Target, a NIPSNAP family protein from Actinomycetes (possibly a single domain of it): MFYEIRRENGFPGKGDDLARSMADQVIPVHEANGMTVLGSFRIPDEDAVVWIRRFTSVAEKVEILEAVHESAEWQGIEEAVAGVVKNSETTRLEALPGSALQ

Starting binder, a nanobody of 120 residues: QVQLQESGGGSVQAGGSLRLSCVASGSISRIFLMDWYRQAPGKQRELVAGINRYRYTDYGDFVKGRFTISRDNAKNTVYLQMDSLKPEDTAVYYCAALPSIFDDPNDLYWGHGTQVTVSS

Computed backbone of the complex, before any changes:
């Protein structure tokens, strides 16, 4: 069991578009393909969105991401997403003892 | 499964130009992001330029309009036109690929690199 915190950095001025795309399209497509998304957040005053994902294993992560990329829903939105997401950062996390998220 | 092969490196005088090419091959034909990085001896690898499949681009701050990235999706090839070269541009230039937009950016596919040397 591990978590990922991802920061999606949008193109300058695209932060509102990025947040809408993440909330309305990207995250729902990932959840529909089995991803556990614990939360998503707009960073105030930046063109960025942070979201937190949970996986039982690296194998599960690979399977879920492959299913997303093969889905018609993803292929139908990929170009629009590419116009708002500039780059991304990923940090792997493991729960501390006593964390409410285990 | 992506293999990347750079070409076009070499030696040039300050103020000169070079054009780098990188061809992607392998079992993955739809590559979302193709980047150029560089690494000088004793320095960390740094982004020079990136271009996605839909031709949105990003450039490192040090580029300041001197370099232009482009790609040919039909040939799975990315190009870096480098103009007004300076001695500080001397480095090994690496091609990198991210097959899908939400793949882990820490797990890029890398080419073998091509040396660029700029003499004063």
């Amino acid at each position: 069991m591990f978590y990922e915190i991802r920061r999606e950095n949008g193109f300058p001025g695209k932060g509102d578009d990025l947040a809408r795309s993440m909330a309305d399209q990207v995250i729902p497509v990932h959840e529909a393909n089995g991803m556990t998304v614990l939360g998503s957040f707009r960073i105030p005053d930046e063109d960025a969105v942070v979201w937190i994902r949970r996986f039982t294993s690296v194998a599960e992560k690979v399977e879920i991401l492959e299913a997303v990329h093969e889905s018609a829903e993803w292929q139908g939105i990929e170009e629009a997403v590419a116009g708002v997401v500039k780059n991304s950062e990923t940090t792997r996390l493991e729960a501390l003892p006593g964390s409410a998220l285990q | 499964q992506v293999q990347l092969q750079e070409s076009g490196g070499g030696s040039v005088q300050a103020g000169g130009s070079l054009r780098l090419s990188c061809v992607a091959s392998g079992s993955i034909s739809r590559i979302f992001l193709m980047d150029w990085y560089r690494q000088a001896p004793g320095k960390q690898r740094e982004l020079v330029a990136g271009i996605n499949r839909y031709r949105y681009t990003d450039y490192g701050d040090f580029v300041k309009g001197r370099f232009t990235i482009s790609r040919d999706n039909a040939k799975n090839t990315v190009y870096l036109q480098m103009d007004s070269l300076k001695p500080e541009d001397t480095a090994v230039y690496y091609c990198a690929a991210l097959p899908s937009i939400f793949d882990d950016p820490n797990d890029l596919y890398w080419g073998h690199g091509t040396q660029v040397t700029v003499s004063s």

The site combined target helices, bearing K61, L65, H69, W74, E78, V81 and A82, with strands bearing R6, E8, K86 and T90. The binder's CDR1 and CDR2 lay around target E78 and A82, while its CDR3 reached W74 and the strands. Residues are numbered sequentially along each chain, not by an antibody scheme. Every structure and effect described here was computed, not measured.

The first trial combined R30K in CDR1 with Y54N in CDR2. Relative to the starting design, the first incumbent, predicted binding was far worse. Both original residues had engaged target E78, R30 through a salt bridge and Y54 through a hydrogen bond, and the tyrosine had also rested against E78, E79 and A82. The variant could not be placed reliably and was discarded, leaving each edit's share unknown.

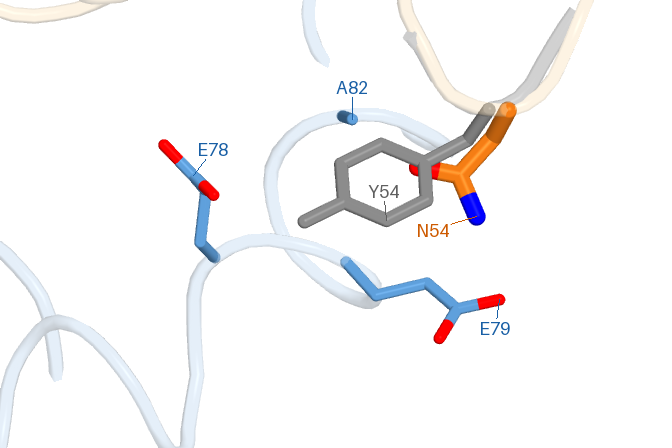
Y54N laid onto the earlier pose beside target E78, E79 and A82, with the old side chain gray, the new one orange and target residues blue. These views use one predicted model apiece and draw its polar contacts as dashes; only those that persist from model to model count as bonds in the text.

In the variant carrying Y54L and the CDR3 edit I101V, the predicted interaction was weakened. Leucine had no hydroxyl to offer target E78, and valine was shorter than the isoleucine that had lain against target W74, V81 and V85. Either loss could have mattered, but no dependable pose emerged, and the incumbent stood.

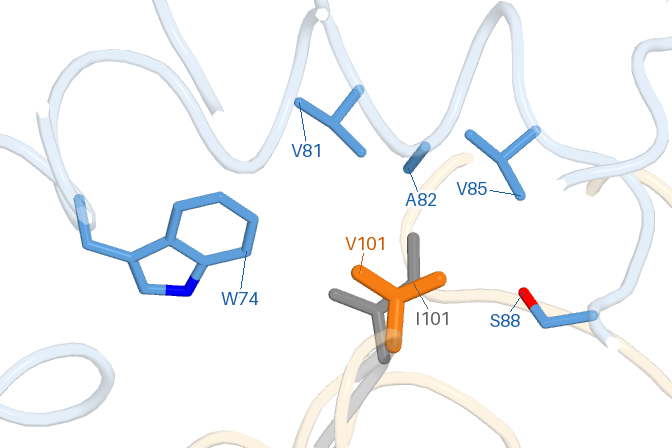
I101V with target W74, V81, A82, V85 and S88.

The D58V variant, altered in CDR2, probably bound about as well as the incumbent. Aspartate had leaned on target K86 and formed a salt bridge with it, whereas valine made no lasting contact. That charge pair therefore seemed to contribute little. The edit was not kept.

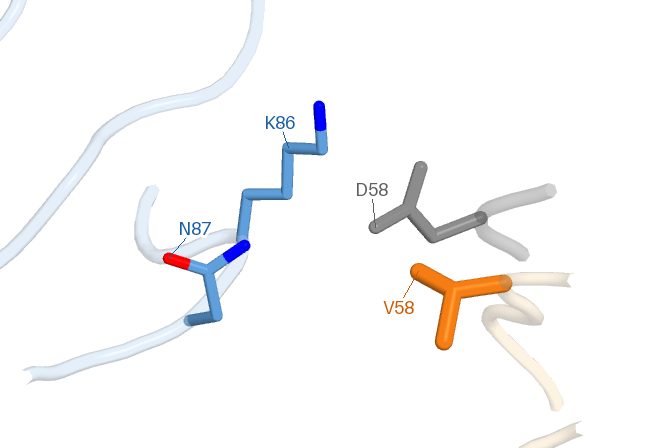
D58V with target K86 and N87.

Following Y56H in CDR2 and N106T in CDR3, the binder was predicted to bind about as strongly as before. Histidine gave up the tyrosine's contacts with target F11, A82 and G83, threonine lost a hydrogen bond to the backbone of target T90, and binder S100 left target H69. The contacts did not explain why this cost so little. Neither edit was retained.

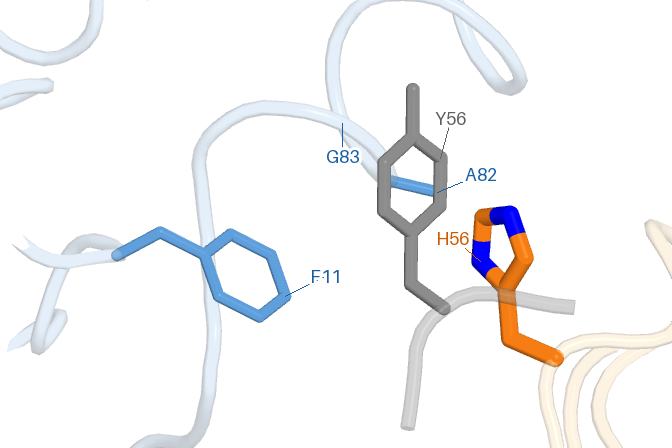
Y56H with target F11, A82 and G83.

With Y54M and the CDR3 edit D103W, binding was likely to be comparable. Methionine still touched target E79 and A82 but lost E78. Tryptophan kept the backbone hydrogen bond to target R6 and added packing against L65 and E66. Binder S29 and R30 gained hydrogen bonds to target H69, while binder S100 and N106 lost their contacts. Gains may have offset losses, and the incumbent remained.

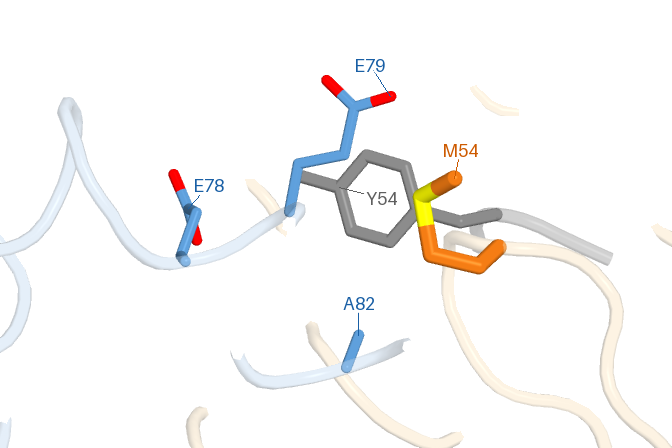
Y54M with target E78, E79 and A82.

Y56F left predicted binding about level with the incumbent. Phenylalanine covered target F11, A82 and G83 just as tyrosine had, suggesting that the hydroxyl was dispensable here. The edit was not adopted.

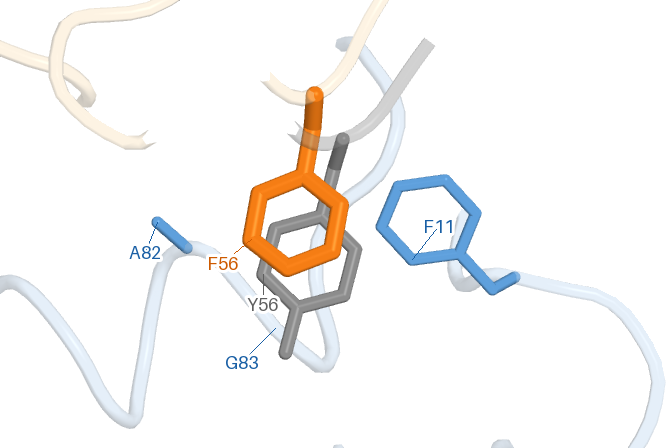
Y56F with target F11, A82 and G83.

When R55G in CDR2 was paired with F102P in CDR3, the modelled interaction was weakened. Binder R55 had made no persistent contact, but F102 had nestled among target E8, V26, H30, W74 and V81. Proline may have filled that largely nonpolar space poorly or distorted the loop, though glycine could also have loosened CDR2. The variant's pose was uncertain, and it was dropped.

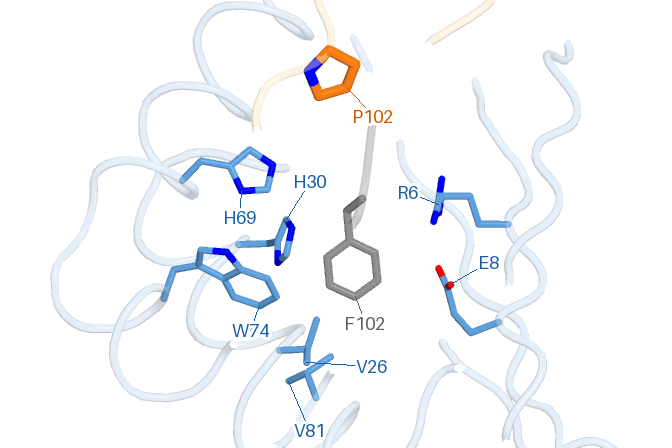
F102P laid onto the earlier pose among target R6, E8, V26, H30, H69, W74 and V81.

The S100R variant, altered in CDR3, was predicted to bind far better. Serine had touched only target H69, while the longer arginine also lay against L65. Binder F102 gained a backbone hydrogen bond to target R6, and binder R53 replaced R30 in the salt bridge to target E78. The added reach may have seated the loop more firmly, and a positive charge plausibly suited the neighbourhood of target E66. This variant became the incumbent.

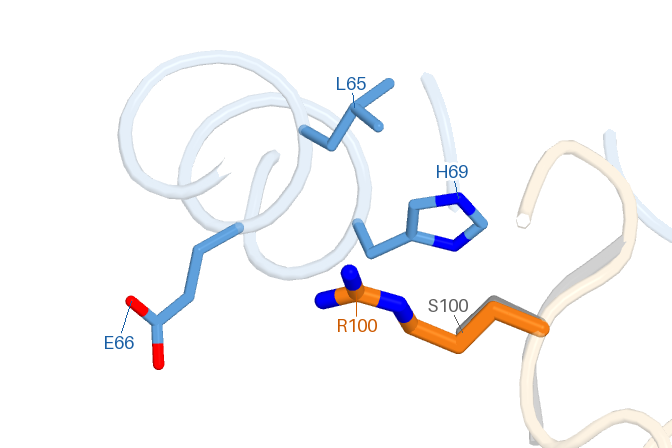
S100R with target L65, E66 and H69.

Following R100S and I101L, the binder was expected to bind far more weakly. Serine lost target L65, whereas leucine touched target W74 and V81 as isoleucine had. Binder R30 took E78 back from R53 and reached target H69 and Q75, while binder N52 lost a hydrogen bond to the backbone of target A82. Since the reversion undid a large gain, it was the likelier cause. The incumbent was kept.

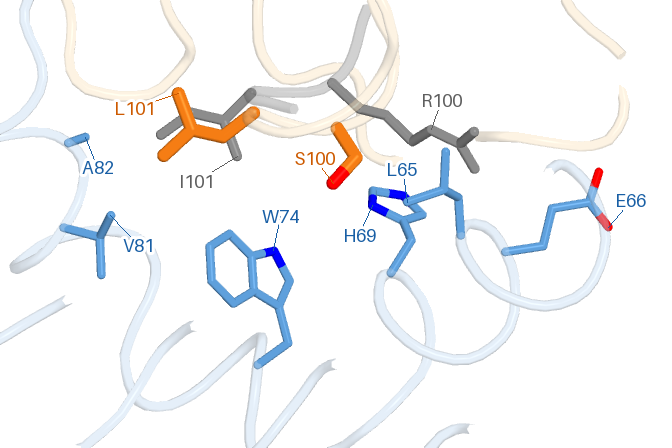
I101L and R100S with target L65, E66, H69, W74, V81 and A82.

With Y54K, binding was likely to be much poorer. Lysine formed a salt bridge with target E79 and touched A82 and G83, but no longer engaged E78. Binder F32, N52 and Y56 all lost contact with target A82. A complementary charge apparently could not make up for the tyrosine's fit against this helix, and the edit was rejected.

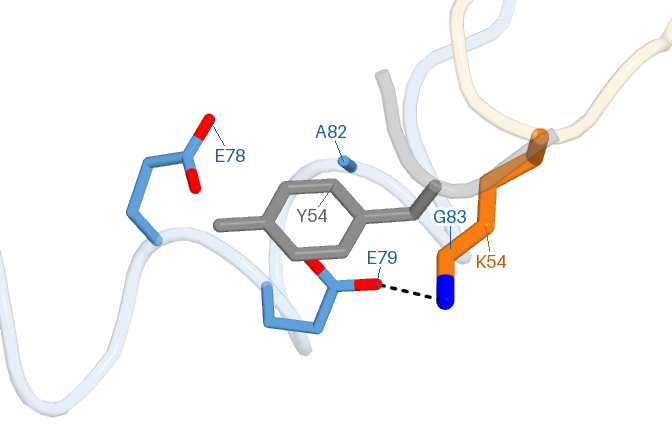
Y54K with target E78, E79, A82 and G83.

Relative to the incumbent, F102M with L108Q, both in CDR3, gave better predicted binding. Methionine retained the backbone hydrogen bond to target R6 and contacts with E8, V26 and W74, and reached M22 while giving up packing on R6, H30 and V81. Its flexible, nonpolar chain may have fitted the space more easily. Binder position 108 made no regular contact with either side chain, but an indirect effect could not be excluded. Both edits were carried forward.

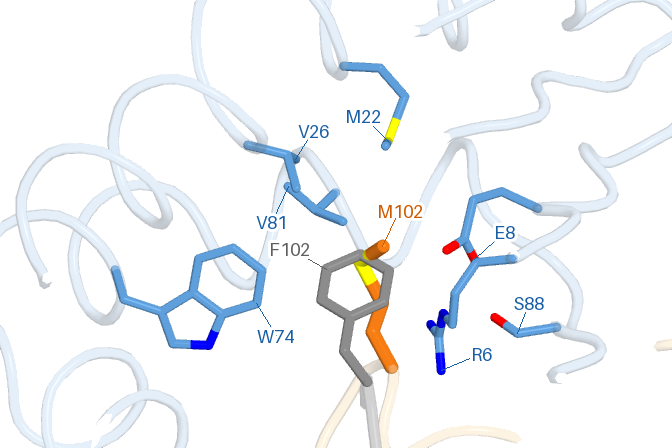
F102M with target R6, E8, M22, V26, W74, V81 and S88.

In the variant carrying Y54L alone, the predicted interaction was greatly weakened. Leucine kept target E79 and A82 but lost both the packing and the hydrogen bond at E78, and binder Y56 slipped off A82. As with lysine, losing E78 appeared costly. Methionine had lost it without a net penalty, but in an earlier design and alongside D103W, which may have compensated. Tyrosine stayed.

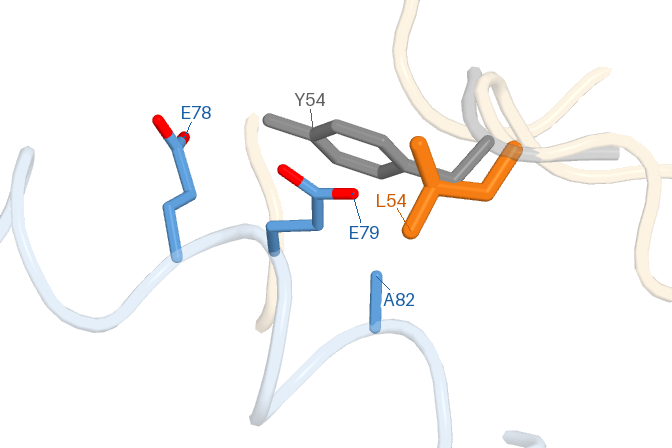
Y54L with target E78, E79 and A82.

The variant with Y56S and R100L probably bound far worse. Serine lost the ring's contacts with target F11, A82 and G83. Leucine touched target L65 and H69, where arginine in this incumbent had touched only H69, so such packing did not by itself secure a good outcome. Binder N52, R53 and D58 also lost contacts, while R30 moved onto target H69. The two edits could not be separated, and neither was kept.

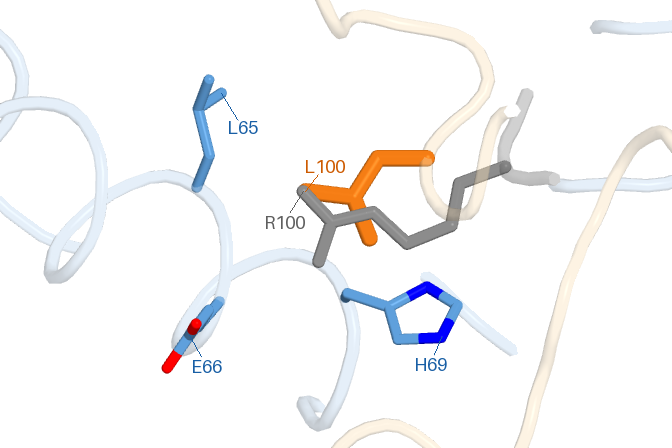
R100L with target L65, E66 and H69.

Following F32M in CDR1 together with Y56S, predicted binding was much weaker. Methionine touched target E78 instead of A82, and serine retained only F11. Binder R30 regained its salt bridge, but in CDR3 I101 lost target V81, M102 lost W74 and D103 lost R6. Removing two rings from around target A82 may have unsettled the wider interface, and the incumbent was retained.

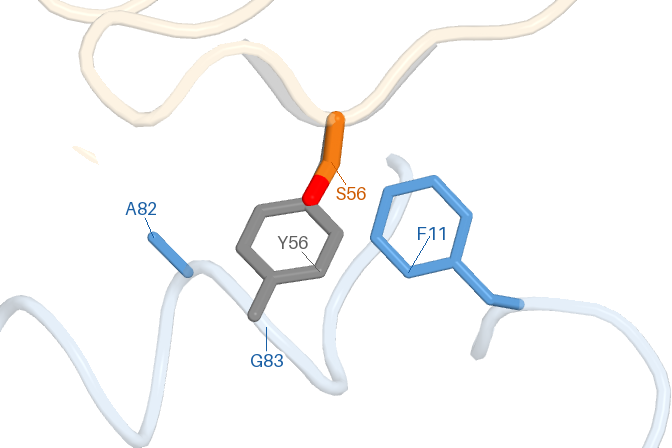
Y56S with target F11, A82 and G83.

With R53I in CDR2 and I101L, binding was likely to be better. Isoleucine at binder position 53 made no sustained contact, and R30 took over the salt bridge to target E78. Leucine kept target W74, V81 and A82, left E78, and gained a backbone hydrogen bond to R6. Its different branching may have let the loop settle closer to the strand, although neither edit was tested alone. The pair entered the incumbent.

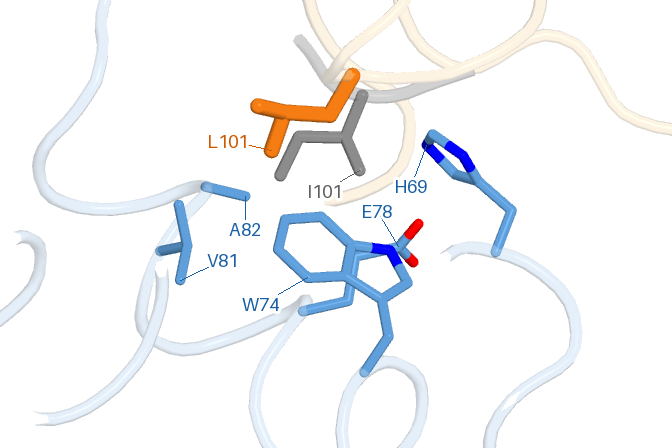
I101L with target H69, W74, E78, V81 and A82.

Relative to that incumbent, N52S in CDR2 with M102V probably bound about the same. Serine lost the hydrogen bond to the backbone of target A82. Methionine had by then lain against target V26, H30, H69 and W74, with a backbone hydrogen bond to H69, whereas valine touched only L65 and W74. A smaller nonpolar residue thus seemed tolerable, but the edits were not taken up.

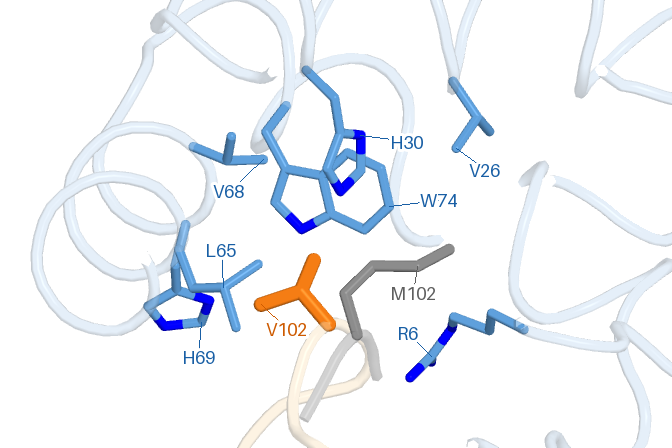
M102V with target R6, V26, H30, L65, V68, H69 and W74.

The best design overall carried R53I, S100R, I101L, F102M and L108Q. It was predicted to bind far better than the start, with a confidently modelled interface in which binder R100 formed a salt bridge with target E66.

Final binder: QVQLQESGGGSVQAGGSLRLSCVASGSISRIFLMDWYRQAPGKQRELVAGINIYRYTDYGDFVKGRFTISRDNAKNTVYLQMDSLKPEDTAVYYCAALPRLMDDPNDQYWGHGTQVTVSS

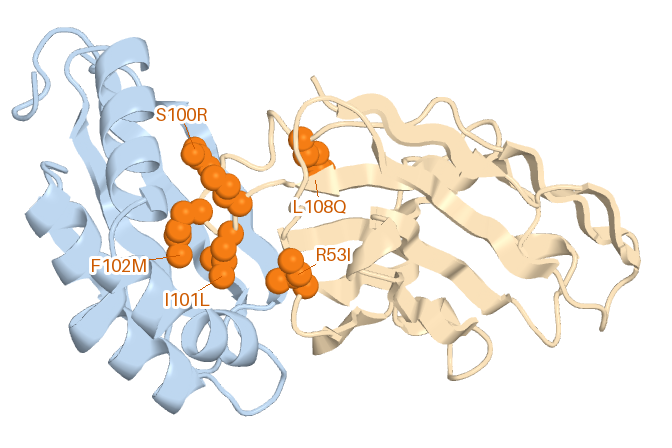
The final complex, with the target pale blue, the binder pale orange and the side chains that differ from the start as orange spheres.

For this target, the predictions favored a binder with arginine at position 100, beside target E66 and H69, and tyrosine at 54, packed along the helix and hydrogen-bonded to target E78. They favored nonpolar side chains at 101 and 102 against target W74, best represented by leucine and methionine, with CDR3 backbone hydrogen bonds to target R6. Rings at binder 32 and 56 appeared worth keeping near target A82, with phenylalanine or histidine tolerated at 56, and an arginine at 30 or 53 supplied a salt bridge to target E78. The polar contacts of binder N52, D58 and N106 seemed expendable. The predictions argued against lysine or leucine at 54 and serine at 100 and, on the weaker evidence of paired edits, against serine at 56, leucine at 100 and proline at 102.